We start with a helical minibinder of 81 residues, modelled against superoxide dismutase from Strongyloides stercoralis. Every structure and binding outcome here comes from computation, not measurement.

The target sequence: MMATVRAKSKIYLVTDPTKAPTKYIGTLRLIQFNSGKIRINGNLFKLRRGYHGIHFHPNPDLGDGCKAAGRKLIVQNITVPESEAKNDGDLGSIYANKHGLARVNIYRKGVLSFDPPADLFRRSIVIHATVEEDLEKVPNADPNLLPLFRTRIACGLIAPRNVKG

The starting binder: MTKKEKEAKSKKNIDKLVDKLNEKQFDAFADVIDFIDEISKGGINLSAEEVYIMISEKFPGFFDDVKDDLIEVIKSILELN

Here is the predicted structure of the unmutated complex.
């Protein structure tokens, strides 16, 4: 088993929702192995205690408080409308403890790669304020408030990194 | 202070220190936080300065330039737990 591609994403915390974030909170490292499996790992600080959604997003643009990163990353079934397409960038969630520390260790296998069509070097990672499951617990949720619960709190670009050793 | 207020104070001190860390210090800091947590839960009555010395033995020279901030982090975690 050999790593064939190595990347990193420096993650920055949103402090102004109208600008690209600049406050560094940690680095996530990405490795894709010959099997096609991707590992994403690293440590992040400054997160609210609790679960946070984490996704790949289509655009390598952190502007507008991470909103310029775009919506779903769609790799499969590109002929369907976006609302019906699978979110191929869904990485699940990470947990931040009472100190604001999240130890990230995520594995994914499937359509994700650093080659087209996923083309991960040209994408971004976005961390969200909460998780989808928590949104379902909000009684009488106004549909106009759903974007607020999905607020993007941190993001980073994906760049190649050097092999050490 | 309430438990929530102590937790918020501790996190504020941690966030402040994180902003001052270089790459080497940052890479070690998650383990440093876990170590302080372990000490505070172990029932050992150590001062923040004694815990700092233990950290310095494990990471020689790493945190010299942020010593005062790290001692404040240690104090607030010890008070929290």
């Amino acid at each position: 088993m050999m790593a064939t591609v190595r990347a990193k994403s420096k993650i920055y915390l949103v402090t102004d929702p109208t600008k690209a974030p600049t406050k560094y909170i940690g680095t996530l490292r990405l490795i894709q192995f010959n099997s096609g499996k991707i590992r994403i790992n690293g440590n992040l600080f400054k997160l609210r205690r609790g679960y946070h959604g984490i996704h790949f997003h289509p655009n390598p643009d952190l502007g507008d408080g991470c909103k310029a990163a775009g919506r779903k990353l769609i790799v499969q079934n590109i002929t369907v409308p976006e609302s019906e397409a699978k979110n191929d960038g869904d990485l699940g969630s990470i947990y931040a403890n009472k100190h604001g520390l999240a130890r990230v260790n995520i594995y994914r296998k499937g359509v994700l790669s650093f080659d087209p069509p996923a083309d991960l070097f040209r994408r971004s990672i976005v961390i969200h304020a909460t998780v989808e499951e928590d949104l379902e617990k909000v009684p009488n949720a106004d549909p106009n408030l759903l974007p607020l619960f999905r607020t993007r709190i941190a993001c980073g670009l994906i760049a190649p990194r050097n092999v050490k050793g | 202070m309430t438990k929530k207020e102590k937790e918020a104070k501790s996190k504020k001190n941690i966030d402040k220190l994180v902003d001052k860390l270089n790459e080497k210090q940052f890479d070690a800091f998650a383990d440093v936080i876990d170590f302080i947590d372990e000490i505070s839960k172990g029932g050992i009555n150590l001062s923040a300065e004694e815990v700092y010395i233990m950290i310095s033995e494990k990471f020689p020279g790493f945190f010299d330039d942020v010593k005062d901030d790290l001692i404040e982090v240690i104090k607030s975690i010890l008070e929290l737990n």

The binder lays its first two helices across the target's strands and loops. Its Ile14, Val18, Phe26 and Phe29 gather around target Phe45, while Ile33, Asp37 and Ile77 meet target His99. Binder Glu7, Asp19, Asp31 and Asp34 form salt bridges. This design is our first reference, and each variant mutates the current reference.

The variant p.Asp19Tyr + p.Asp34Ser + p.Asn81Tyr scores far below the reference. Tyr19 gives up salt bridges to target Lys23 and Lys46, and Ser34 keeps only a hydrogen bond to target Arg103. Tyr81 still bonds to target Lys98, so lost charge pairing is the likelier cost.

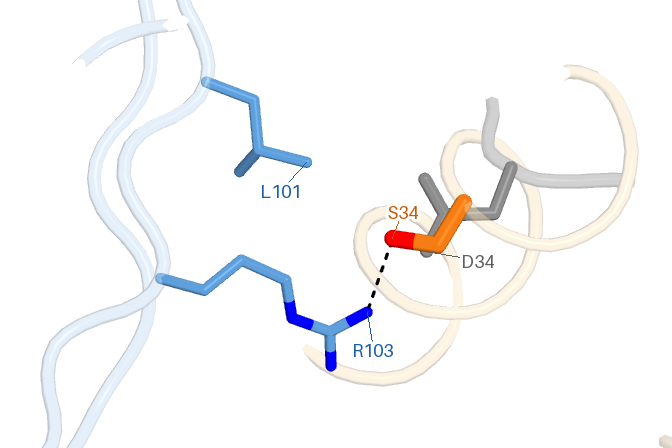
Here is p.Asp34Ser by target Leu101 and Arg103, with the old side chain gray, the new orange and target residues blue. Each close-up shows one of several predicted models, with close polar atoms joined by dashes; a bond that most other predictions lack is treated as absent in the text.

With p.Ile14Leu + p.Ala30Val + p.Asp34Gly, predicted binding is much weaker, and the binder has no reliable placement. Ala30 sits against target Asn43 and Leu101, its backbone bonded to target Arg103. Valine may crowd that spot, while glycine removes a salt bridge and can destabilize the helix.

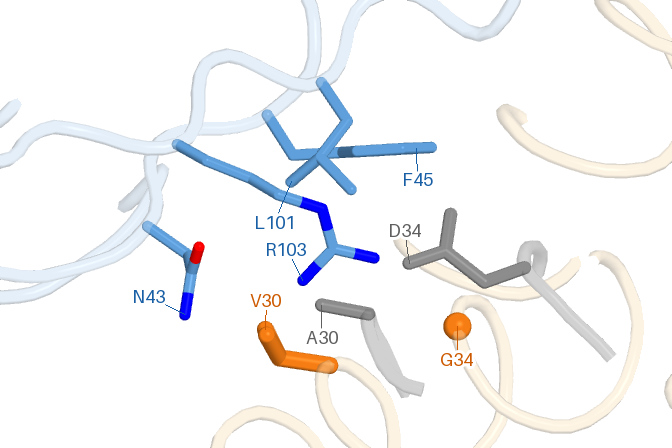
p.Ala30Val and p.Asp34Gly near target Asn43, Phe45, Leu101 and Arg103.

Next, p.Ala30Tyr + p.Ile77His is far less likely to bind, by the model. Its position is uncertain too. A ring may not fit where alanine sat, though histidine also replaces the fourth helix's hydrophobic contact with target His99.

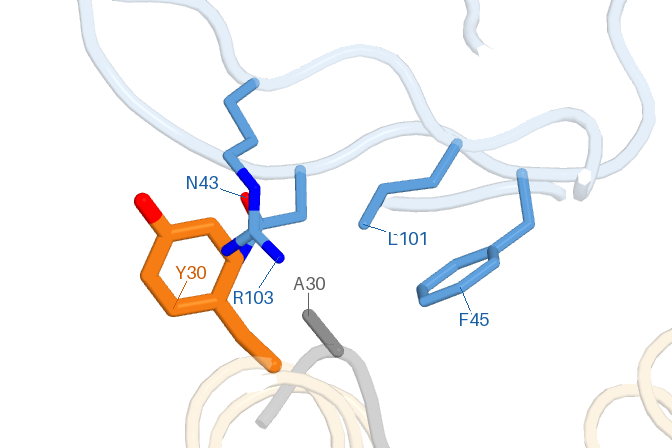
p.Ala30Tyr beside target Asn43, Phe45, Leu101 and Arg103.

For p.Ala30Leu + p.Asp37Thr, predicted binding is far weaker, with no dependable docking. Leucine adds bulk at position 30, and threonine replaces the aspartate that hydrogen-bonds to target His99. Either could be responsible.

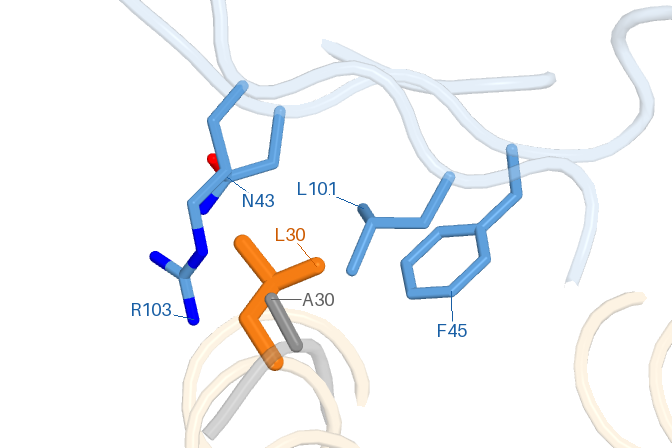
p.Ala30Leu, overlaid on the reference pose, with target Asn43, Phe45, Leu101 and Arg103.

The combination p.Glu7Tyr + p.Phe29Ile + p.Ile77Asn scores well below the reference. Tyr7 cannot keep the salt bridge to target Arg49. Ile29 still touches target Phe45, but without an aromatic ring, and Asn77 trades packing on target His99 for a hydrogen bond, apparently too little compensation.

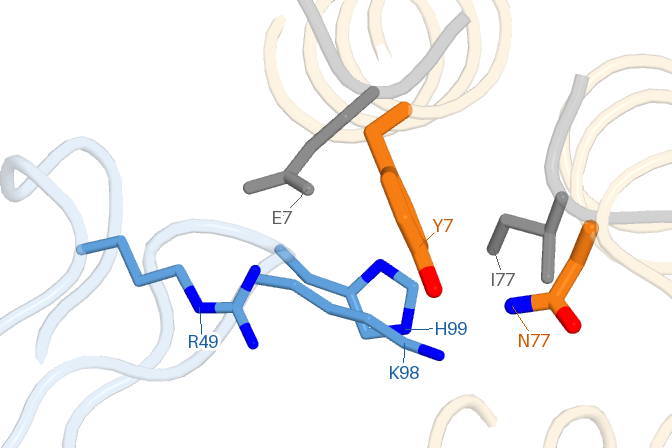
p.Glu7Tyr and p.Ile77Asn with target Arg49, Lys98 and His99.

By the model, p.Glu7Lys + p.Ala30Ser is much less likely to bind, and no trustworthy complex emerges. Lysine puts a positive charge where glutamate paired with target Arg49. Serine is small, but its hydroxyl may be poorly accommodated beside target Leu101.

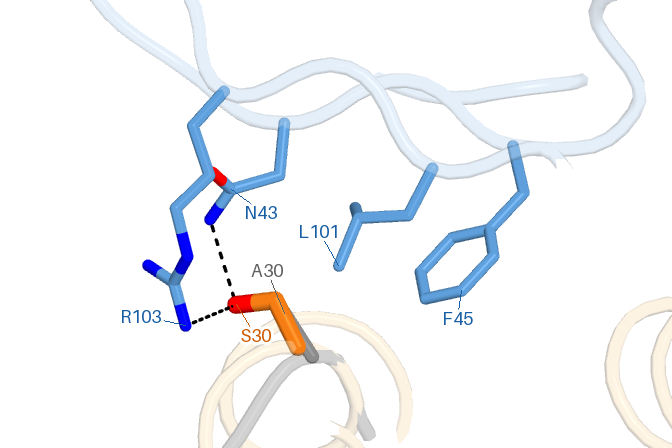
p.Ala30Ser among target Asn43, Phe45, Leu101 and Arg103.

Predicted binding is weaker for p.Asp15Glu + p.Phe29Val. Glu15 rests on target Lys46 as aspartate did, and Val29 still reaches target Phe45. However, binder Val18 loses target Lys46 and binder Phe26 loses target Ile25, so the smaller residue at 29 may unsettle nearby packing.

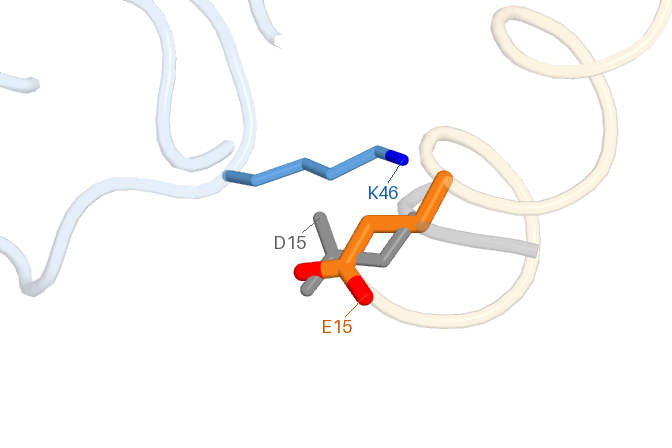
p.Asp15Glu next to target Lys46.

Now p.Lys4Glu + p.Lys11Arg + p.Ile33Val scores above the reference. Position 4 stays off the interface. Arg11 keeps lysine's contact with target Gly100, adds His99 and hydrogen-bonds to the target's Leu47 backbone. Val33 extends its contacts from target His99 to Phe45 and Leu101, perhaps because a shorter side chain lets the helix settle closer. Binder Glu23 and Asp27 also engage target Arg29 and Asn43. We cannot divide the credit, and all three mutations enter the new reference.

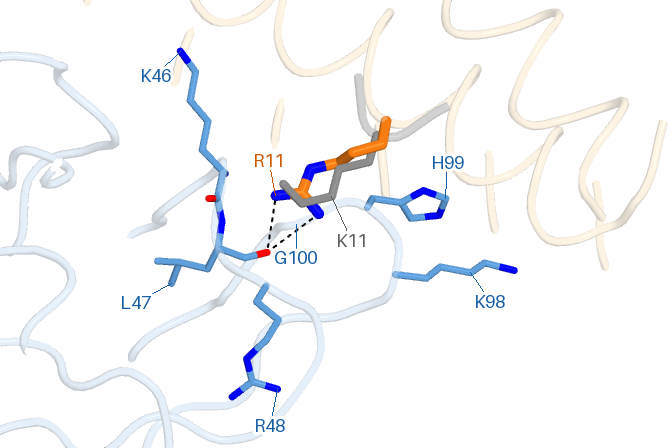
p.Lys11Arg alongside target Leu47, His99 and Gly100.

The pair p.Ile14Leu + p.Asp27Arg is less likely to bind, by the model. Leu14 preserves the packing on target Phe45 and His99. Arg27 loses aspartate's salt bridge to target Arg29 and hydrogen bond to target Asn43, making the charge reversal the main suspect.

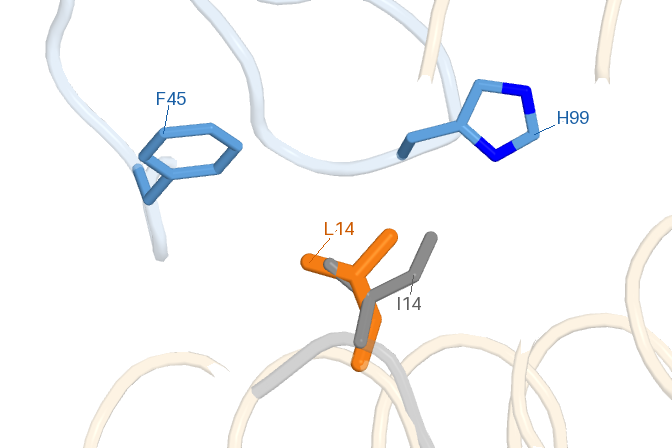
p.Ile14Leu against target Phe45 and His99.

With p.Arg11Glu + p.Asn22Asp + p.Ile53Gly, predicted binding is essentially unchanged, and the reference stays. Positions 22 and 53 have no lasting target contact before or after. Glu11 loses all of arginine's contacts, which suggests they matter less than they appear to.

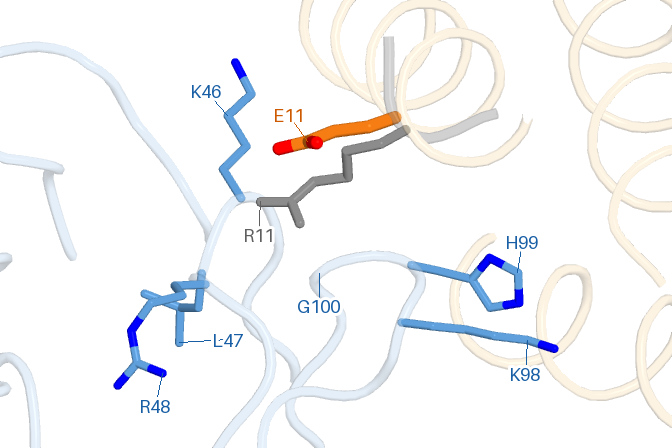
p.Arg11Glu near target Leu47, His99 and Gly100.

The variant p.Asp15Tyr + p.Phe26Val is more likely to bind, by the model. Tyr15 keeps target Lys46 and reaches Gly100, its ring plausibly covering more surface. Val26 releases target Ile25 and Gly26 but holds Tyr24 and Phe45. Binder Glu23 gains a salt bridge to target Lys8, perhaps given room by the smaller valine, and binder Arg11 shifts its hydrogen bond to the target's Lys98 backbone. Both mutations join the reference.

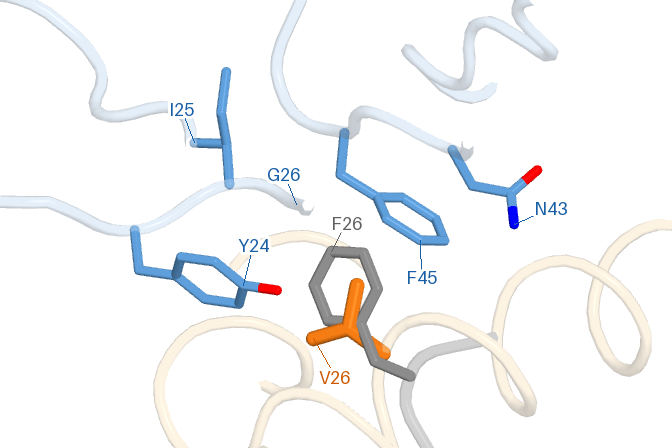
p.Phe26Val with target Tyr24, Ile25, Gly26 and Phe45.

Against that design, p.Asp19Val + p.Phe29Val + p.Ala30Val scores far lower. Val19 drops the salt bridge to target Lys46, and Val29 no longer holds target Phe45. Val30 keeps alanine's contacts and adds packing on target Arg103, so valine can fit here, though possibly by displacing the helix.

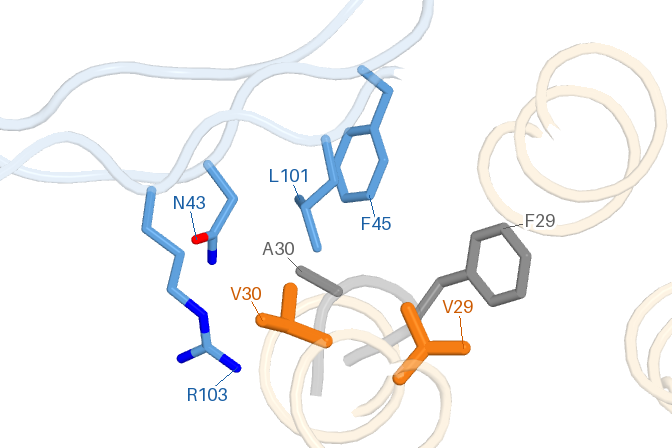
p.Ala30Val and p.Phe29Val by target Asn43, Phe45, Leu101 and Arg103.

Predicted binding weakens with p.Tyr15Phe + p.Phe29Met. Phe15 still meets target Lys46 and Gly100, and Met29 still meets target Phe45, so the contacts offer no explanation. The missing hydroxyl at 15 or ring at 29 could matter.

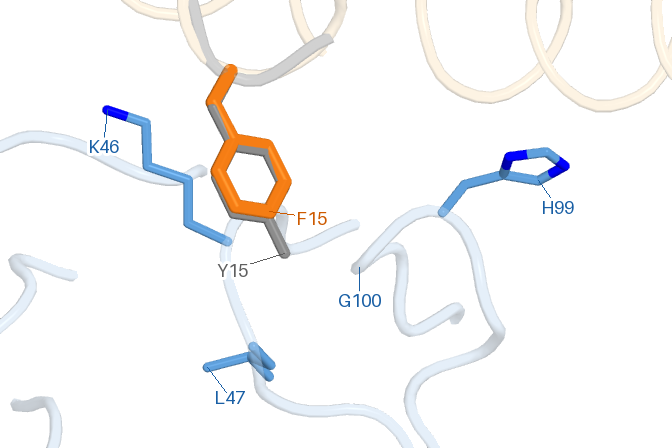
p.Tyr15Phe beside target Lys46 and Gly100.

Then p.Glu23Trp + p.Val33Thr scores about level with the reference, which we keep. Trp23 exchanges salt bridges to target Lys8 and Arg29 for packing on target Tyr24. Thr33, shaped like valine, retains target Phe45 and His99 but loses Leu101. Binder Asp19 regains target Lys23, so gains may offset losses.

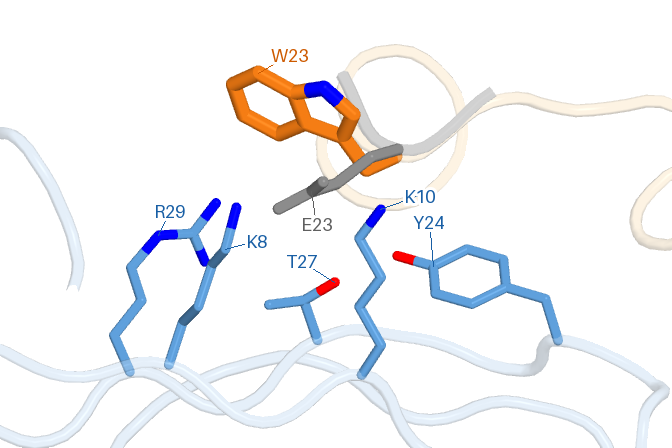
p.Glu23Trp near target Lys8, Tyr24, Thr27 and Arg29.

For p.Tyr15Leu + p.Val26Tyr, predicted binding is much weaker. Leu15 keeps target Lys46 but loses Gly100. Tyr26 recovers target Ile25 and Gly26 and hydrogen-bonds to the Ile25 backbone, yet binder Glu23 loses target Lys8. A large ring at 26 may add local contacts at the expense of the overall fit.

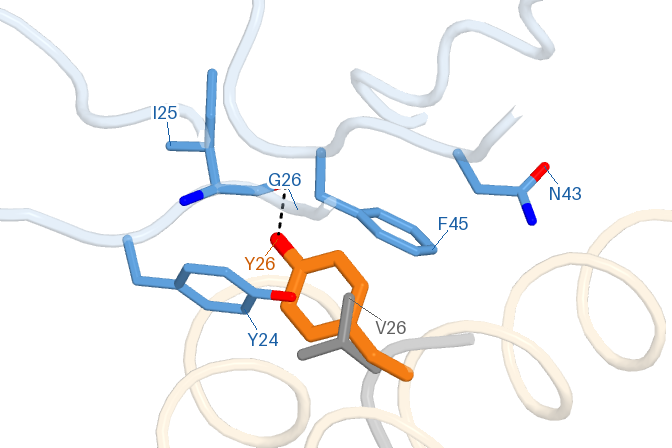
p.Val26Tyr against target Tyr24, Ile25, Gly26 and Phe45.

The variant p.Asp27Trp + p.Phe29Met scores below the reference. Trp27 lies on target Arg29 and Gly42 and bonds to Asn43 through the backbone, but binder positions 23 and 27 both lose their salt bridges to that arginine. Met29 keeps target Phe45, while binder Ala30 and Val33 lose it. Bulk seems a poor substitute for charge at 27, although methionine may share the blame.

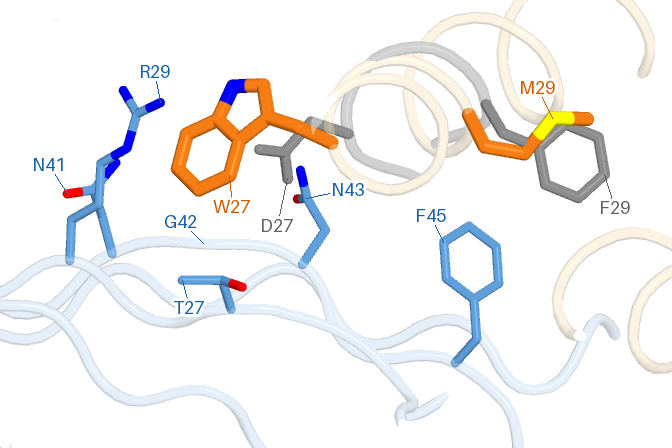
p.Asp27Trp and p.Phe29Met with target Arg29, Gly42, Asn43 and Phe45.

By the model, p.Asp19Glu + p.Val33Arg is far less likely to bind, and its placement is unresolved. Glutamate preserves the charge that paired with target Lys46. Arginine is the likelier problem, bringing a long, charged side chain where valine nestled among target Phe45, His99 and Leu101.

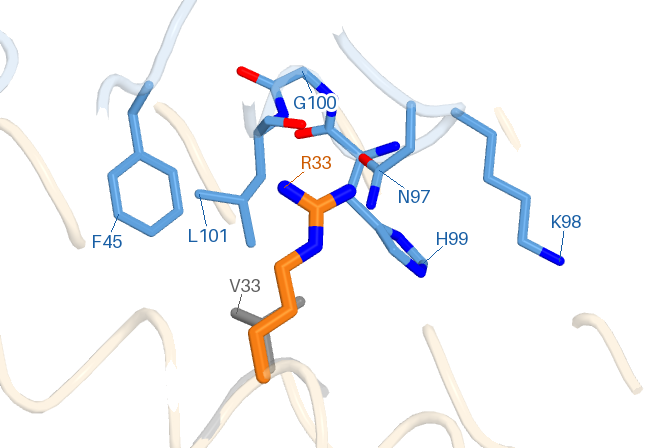
p.Val33Arg, overlaid on the reference pose, with target Phe45, His99 and Leu101.

The best design overall is therefore p.Lys4Glu + p.Lys11Arg + p.Asp15Tyr + p.Phe26Val + p.Ile33Val. It scores above the start, with a confidently predicted interface.

Its sequence: MTKEEKEAKSRKNIYKLVDKLNEKQVDAFADVVDFIDEISKGGINLSAEEVYIMISEKFPGFFDDVKDDLIEVIKSILELN

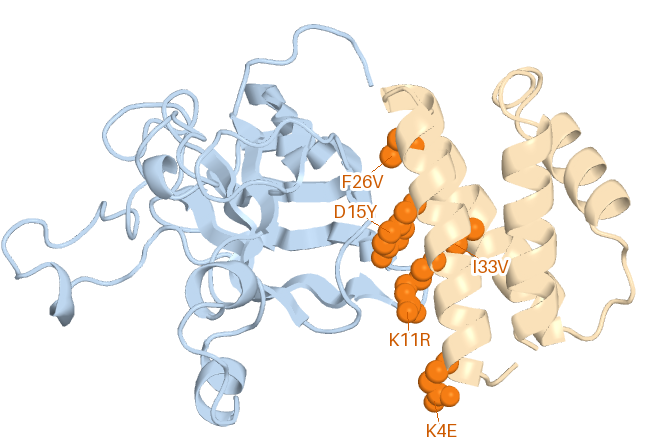
The final complex, with the target pale blue, the binder pale orange and mutated side chains as orange spheres.

What does this target want? Mutations always came in groups, so these preferences are inferences. The predictions favor a close hydrophobic fit around target Phe45, His99 and Leu101, built from binder Ile14, Val18, Phe29, Ala30 and Ile77, with compact side chains at 26 and 33 and tyrosine at 15.

Around that core, they favor acidic binder residues: Glu7 for target Arg49, Asp19 for target Lys46, Asp27 for target Arg29, Asp31 and Asp34 for target Arg103, and Asp37 hydrogen-bonding to target His99. Binder positions 11 and 23 appear more tolerant. The predictions argue against replacing the binder's Ala30 or Phe29, placing positive charge at 7, 27 or 33, and adding bulk at 26 or 27 merely to touch more of the target.